Single mutations in a nanobody modelled against SepF

The nanobody covered a patch of the cell division protein SepF from Marinitenerispora sediminis made up of one face of a helix, the adjoining strands and nearby loops. This surface mixed hydrophobic side chains with polar and charged ones. All structures were computed, and the effect of each mutation was judged from the predicted quality of the interface, not from measurement.

Target sequence, possibly a single domain of the protein: MSITDAESLNSYHTLSQGDPAIRLTKALRYSPHDYQSAVSEISIRYREGRVISIDLSKMNPHQASRLVDFCSGMAAGSHGWIYRITDHAIIITPQG

Starting nanobody sequence: EVQLVESGGGLVQAGGSLRLSCVASGITSGFLRMAWYRQPPGNERDWVATIGFLTTEYADSVKGRFTVSRDNAKNTLYLQMNSLEPEDTATYYCWDRFQRIWGQGTLVTVSS

A model of the two together, with the target as the first chain:
């Protein structure tokens, strides 16, 4: 029986979900300019199981803080994780 | 496993200054949204200041006198309090919104 692409992809996600180094190397890199499109893009990729590294340096401070609050709530509600990686960047990881 | 411990409280004369510290231990998310609250004797806990990812906000009663800041390398949140008034007498608490935990508090007494 042939293995589908979905089965192969699930195997990789399972193997990487507990290893921070592997999750970081597979992270999507995103540099949003505005809140609304960032919320939409991040929500879609997070629900797909992707780890997202977000550079907030191109947003004004209020929009950046709102976006971090959104990401914090999404992670809390889904038992994922959120971490500050620099003064202007975060990484968000769904529960594997 | 995350604990917040405040320090730096004490007795100070009106017009004086104090700097409070809130040190986090355990695994943290990097202080994404933290706040200071205070509870005057016999009263409810009141909001003082919030530090978000890149923003700060202050209660009207402390604007221009208090400054919140953080040092991520030391896992420490600060509250610099200047021009203290007797009405600032309270136990001061730090709060981590994401972790939903409180510190144990540090007492500030401002004498006239």
């Amino acid at each position: 029986m042939s293995i589908t692409d979905a089965e192969s992809l699930n195997s990789y996600h399972t193997l990487s979900q507990g290893d921070p180094a592997i999750r970081l190397t597979k992270a999507l890199r995103y540099s949003p300019h505005d809140y609304q499109s960032a919320v939409s893009e991040i929500s879609i990729r997070y629900r797909e199981g992707r780890v997202i590294s977000i550079d907030l340096s191109k947003m004004n401070p209020h929009q950046a803080s709102r976006l971090v609050d959104f990401c914090s709530g999404m992670a809390a509600g889904s038992h994922g994780w959120i971490y500050r990686i620099t003064d202007h960047a975060i990484i968000i990881t769904p529960q594997g | 496993e995350v604990q917040l411990v405040e320090s730096g409280g004490g007795l100070v004369q009106a017009g004086g200054s104090l700097r409070l510290s809130c040190v986090a231990s355990g695994i943290t998310s990097g202080f994404l949204r933290m706040a200071w609250y205070r509870q005057p004797p016999g009263n409810e806990r009141d909001w003082v200041a919030t530090i978000g990812f890149l923003t700060t906000e202050y209660a009207d009663s402390v604007k221009g006198r208090f400054t919140v800041s953080r040092d991520n390398a030391k896992n420490t949140l600060y509250l610099q309090m200047n021009s203290l008034e007797p009405e600032d007498t309270a136990t001061y608490y730090c709060w981590d919104r994401f972790q939903r935990i409180w510190g144990q508090g540090t007492l500030v007494t401002v004498s006239s």

Residues were numbered sequentially along each chain, not by an antibody scheme. In the starting model, nanobody CDR1 ran beside target strand residues I82 and R84 and reached V68 and D69 on the helix. CDR2 lay between the helix, around target P61 and S65, and the loop bearing H88, while F98 of CDR3 touched target S72 and I82. Each candidate was compared with the reference, the best design up to that point, which was initially the starting nanobody.

L54P, in CDR2, left predicted binding about the same. Leucine had rested against target P61 and H88 and formed a backbone hydrogen bond to S65. Proline, which has no backbone NH, kept only the P61 contact. In CDR1, a backbone hydrogen bond to target R84 passed from G30 to L32, and such rearrangements may have offset the loss. The mutation was not kept.

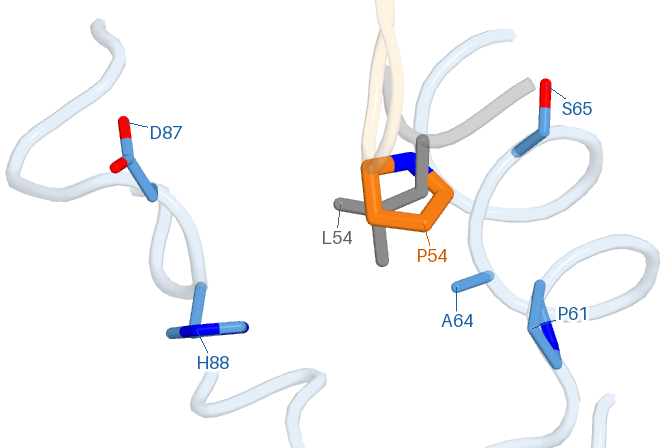
L54P near target P61, S65 and H88, with the old side chain in gray, the new one in orange and target residues in blue. Dashes in these pictures mark polar contacts in a single prediction; the text counts only contacts that most of the models share.

L32P, in CDR1, was predicted to impair binding. Leucine had bridged target V68 on the helix and I82 and R84 on the strand. The candidate could not be placed reliably, so its contacts were unknown, but proline may have distorted the loop backbone. Leucine was retained.

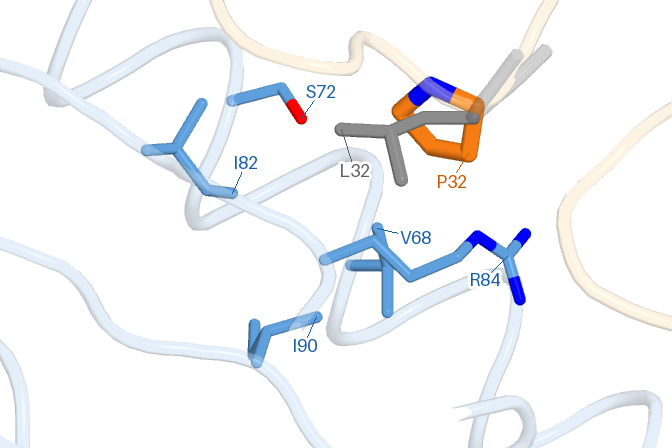
L32P with target V68, I82 and R84.

With L32Q, the modelled interaction was essentially unchanged. Glutamine stayed against target V68 and reached S72, but left I82 and R84, and the backbone hydrogen bonds from nanobody S29 and G30 to R84 disappeared. The position evidently tolerated a polar side chain, although the reference stayed as it was.

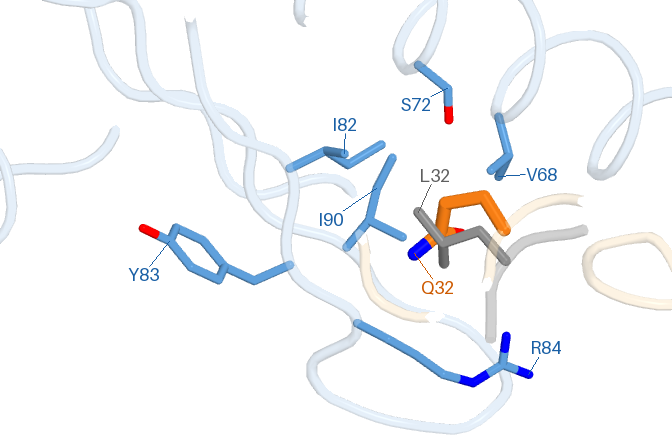
L32Q with target V68, S72, I82 and R84.

L54I lowered predicted affinity. No dependable pose emerged to show what became of leucine's contacts with target P61, S65 and H88. Isoleucine is similar in size and hydrophobicity, so the difference may have lain in its shape, with more bulk close to the backbone. It was discarded.

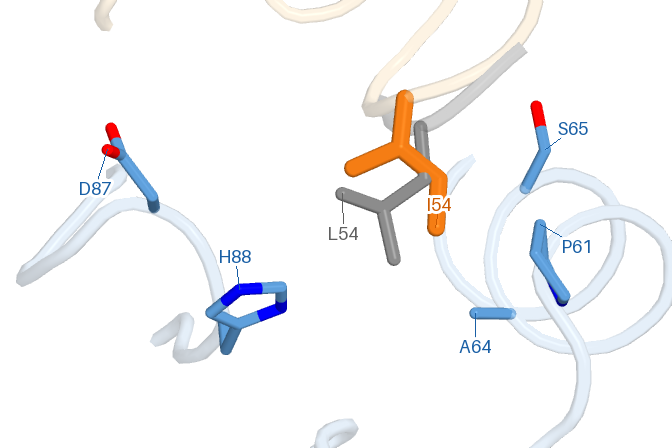
L54I with target P61, S65 and H88.

L54T made no appreciable difference to predicted binding. Threonine gave up the contacts with target H88 and S65, but stayed against P61 and formed a hydrogen bond to its backbone, a plausibly even exchange. Since threonine also branches next to the backbone, branching alone could not explain the isoleucine result. The reference was unchanged.

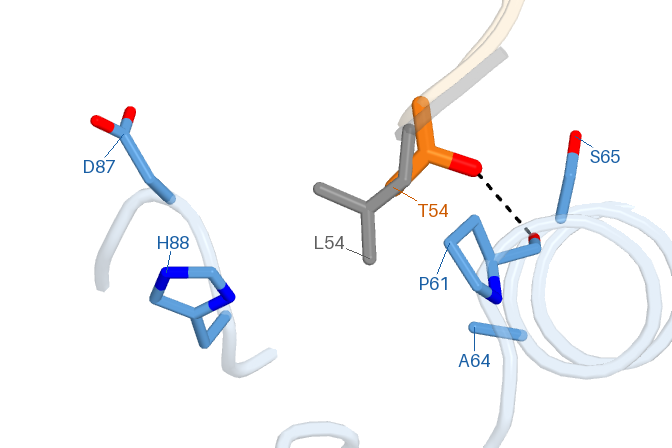
L54T with target P61, S65 and H88.

For L32I, predicted affinity was level with the reference. Isoleucine touched the same target residues as leucine: V68, I82 and R84. CDR3 gained contacts with target A75 and W81, while CDR2 lost some with H62, S65 and H88. Either aliphatic side chain appeared to fit, and leucine stayed.

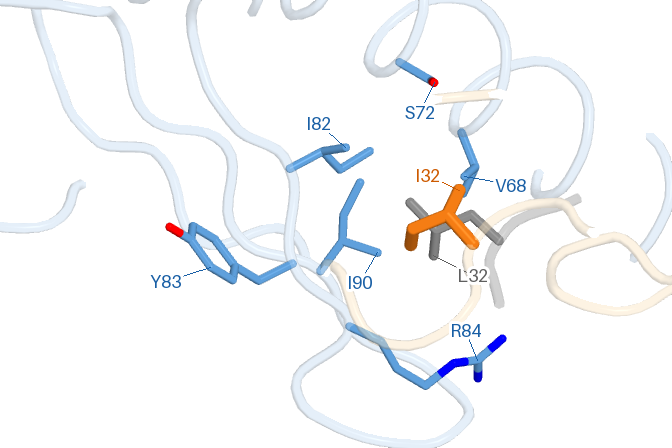
L32I with target V68, I82 and R84.

R33N, in CDR1, made the modelled interaction much stronger. Arginine had lain against target D69 and formed a salt bridge with it, whereas the shorter, neutral asparagine offered a hydrogen bond. R97 of CDR3 took up a salt bridge with D69, and nanobody S29 and F98 gained contacts with target I82 and G73, respectively. The smaller residue may have let both loops settle closer while D69 still had a positive partner. This candidate became the reference.

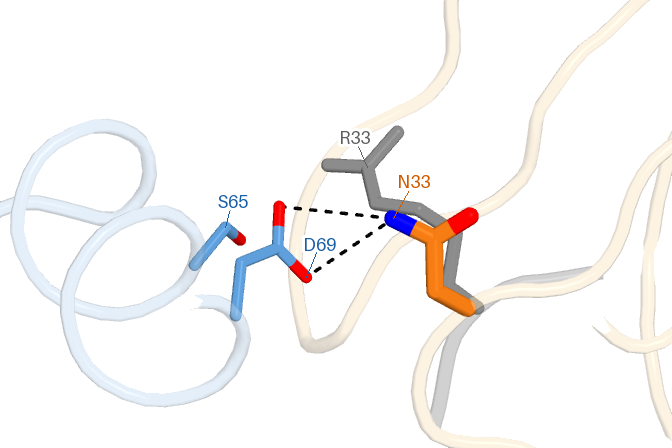
R33N with target S65 and D69.

F31Y, also in CDR1, was predicted to weaken binding. Both rings only grazed target R84, and no other contact changed, so the contacts did not explain the result. Phenylalanine was retained.

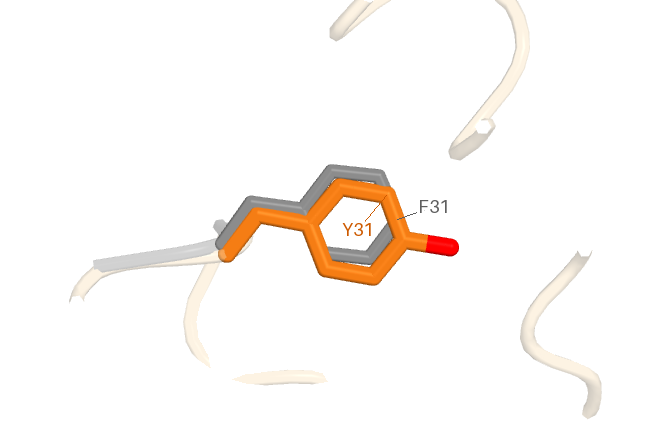
F31Y, with no target residue close enough to be drawn.

G52V, in CDR2, lowered predicted affinity sharply. Glycine had only brushed target S65. Valine pressed against S65, V68 and D69 and formed a backbone hydrogen bond to S65, but nanobody F53 lost target A89 and I90, and L54 lost H88. A branched, nonpolar group beside the helix and its charged D69 may have displaced the loop from a better fit. Despite its added contacts, valine was rejected.

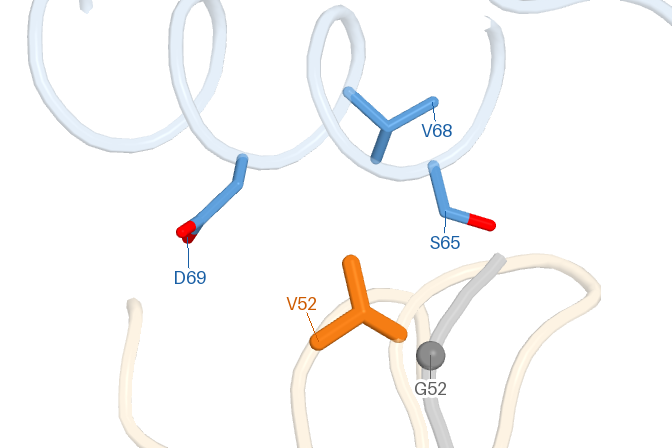
G52V with target S65, V68 and D69.

With S29L, in CDR1, the modelled interaction became far weaker. Serine had sat against target I82, whereas leucine lay against Y83, and the hydrogen bond between the backbones of this residue and target R84 survived. The strand edge may have suited a small polar side chain better, although this modest shift hardly accounted for so large an effect. Serine stayed.

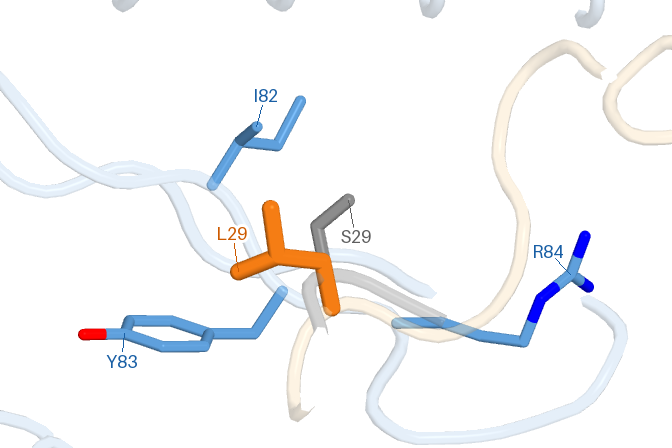
S29L with target I82, Y83 and R84.

T55G, in CDR2, was predicted to impair binding severely. Threonine had covered target P61, H62 and S65 and formed a hydrogen bond to S65. The candidate had no reliable placement on the target. Glycine presumably both removed the side chain's packing and made the loop more flexible, and it was not adopted.

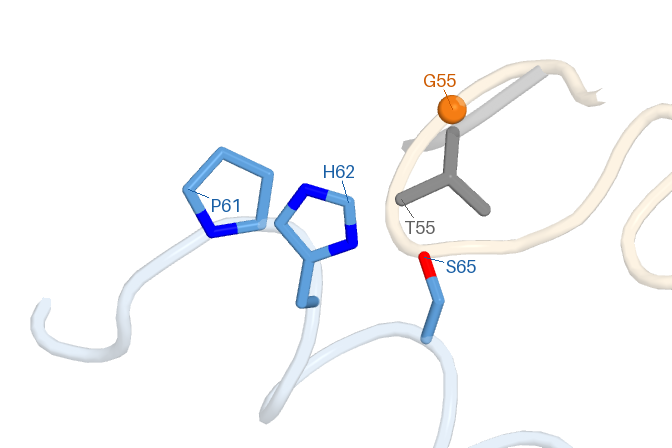
T55G near target P61, H62 and S65, with the variant laid onto the earlier design's pose.

For G30I, in CDR1, predicted affinity was much lower. Glycine had formed a backbone hydrogen bond to target R84, while isoleucine made no consistent contact. Nanobody S29 also came away from target I82 and R84, and L32 from R84. Similar losses had been tolerated with L32Q, so they were probably not the whole cause, and the loop may have needed a backbone conformation favored by glycine. The mutation was dropped.

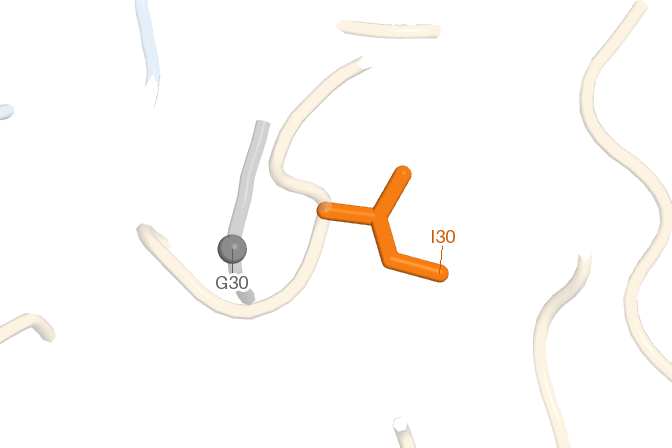
G30I, with the old nanobody laid onto the new pose and no target residue close enough to be drawn.

L54Y was predicted to improve binding. Tyrosine preserved leucine's contacts with target P61 and H88 and the backbone hydrogen bond to S65. It also reached target L56 and A64 and formed a hydrogen bond to H88. Its neighbors F53 and T55 gave up some packing, while framework N72 met target R84. A long aromatic side chain with a polar tip seemed well suited to spanning the helix and the adjacent loops. The new reference carried R33N+L54Y.

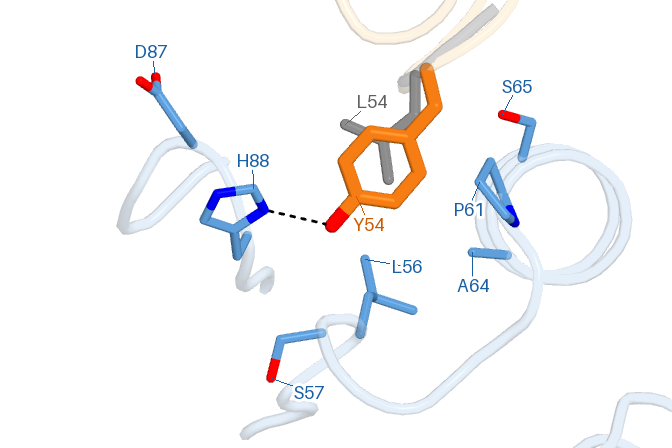
L54Y with target L56, P61, A64, S65 and H88.

Y54T weakened the modelled interaction greatly. Threonine touched target P61 and formed hydrogen bonds with P61 and S65, but lost L56, A64 and H88. It had matched leucine in the starting design, but was now compared with tyrosine in a nanobody carrying N33. Local hydrogen bonds apparently could not replace the reach of the ring, and tyrosine was kept.

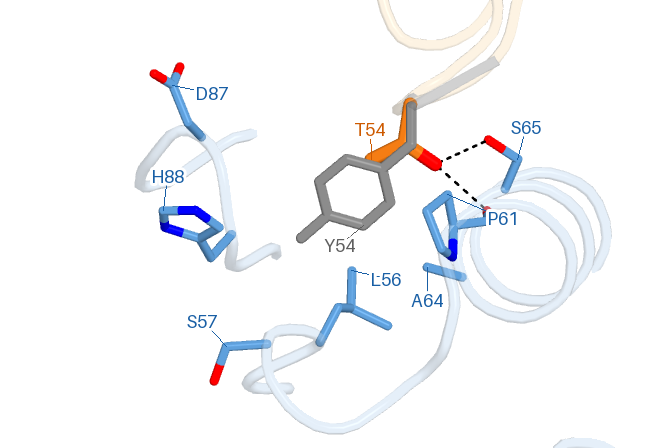
Y54T with target L56, P61, A64, S65 and H88.

F53M, in CDR2, caused a large fall in predicted affinity. Phenylalanine had nestled among target L56, V68, R84, D87, H88 and I90. With methionine, the model found no trustworthy arrangement of the complex. A flexible hydrophobic chain probably could not fill this site as a rigid, flat ring did. Phenylalanine remained.

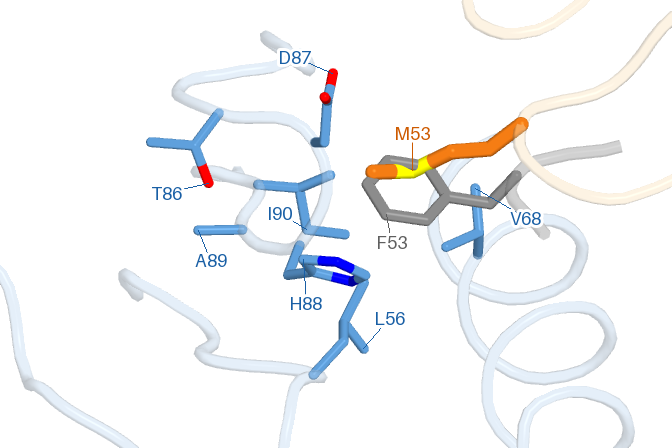
F53M with target L56, V68, D87, H88 and I90.

I27M, in CDR1, had no clear effect on predicted binding. Both side chains made only glancing contact with target Y83, consistent with a position at the rim of the interface. The change was not carried forward.

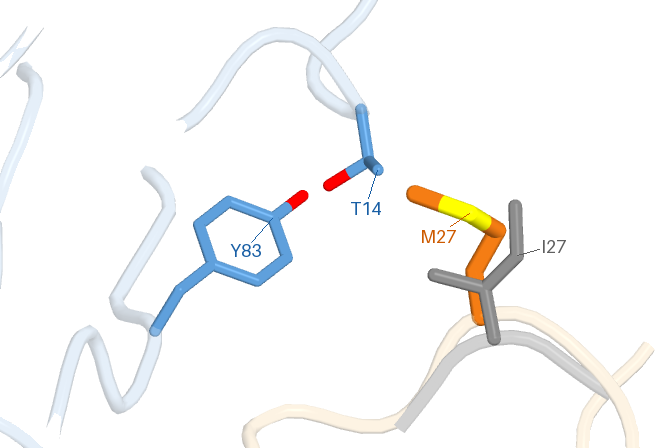
I27M with target T14 and Y83.

G52R raised predicted affinity. Glycine had no persistent target contact in this reference, whereas arginine lay along target S65 and formed a salt bridge with D69. The only loss was the packing of nanobody T55 against S65. The contrast with valine, tested on an earlier reference, suggested that the position could accept a large side chain if it was flexible near the backbone and complemented the acid. This candidate became the reference.

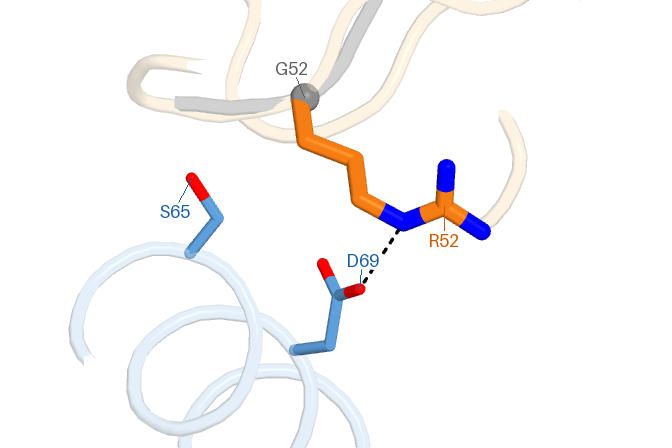
G52R with target S65 and D69.

The best design overall was R33N+G52R+L54Y. Its interface was modelled with confidence, and its predicted binding was far stronger than that of the starting nanobody.

Final nanobody sequence: EVQLVESGGGLVQAGGSLRLSCVASGITSGFLNMAWYRQPPGNERDWVATIRFYTTEYADSVKGRFTVSRDNAKNTLYLQMNSLEPEDTATYYCWDRFQRIWGQGTLVTVSS

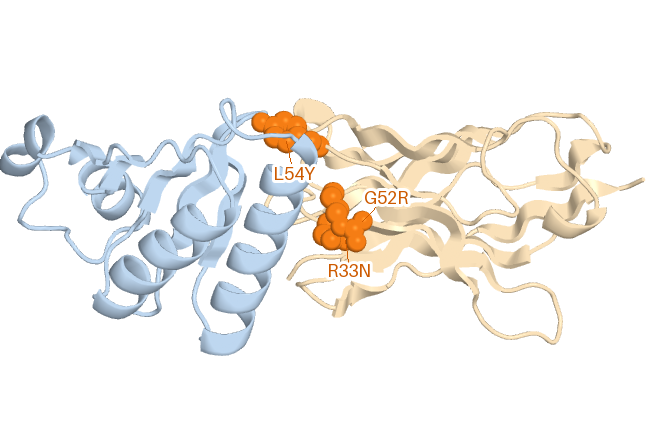
The whole final complex, with the target in pale blue, the nanobody in pale orange and the side chains that differ from the start as orange spheres.

Taken together, the predictions favored an aromatic pair in CDR2: F53 in the site lined by target L56, V68 and I90, and Y54 reaching from target P61 and A64 to a hydrogen bond with H88. Beside them, nanobody T55 was preferred over glycine against the helix. Target D69 was best served by a short hydrogen-bonding side chain at nanobody position 33 and a long, positive one at 52. Along target I82 and R84, the models favored small residues, S29 and G30, with backbones bonded to the strand. Nanobody position 32 accepted leucine, isoleucine or glutamine, and position 27 either isoleucine or methionine. The predictions argued against bulky hydrophobic residues at nanobody positions 29 and 30, tyrosine at 31, proline at 32, valine at 52, isoleucine at 54, and giving up either CDR2 ring.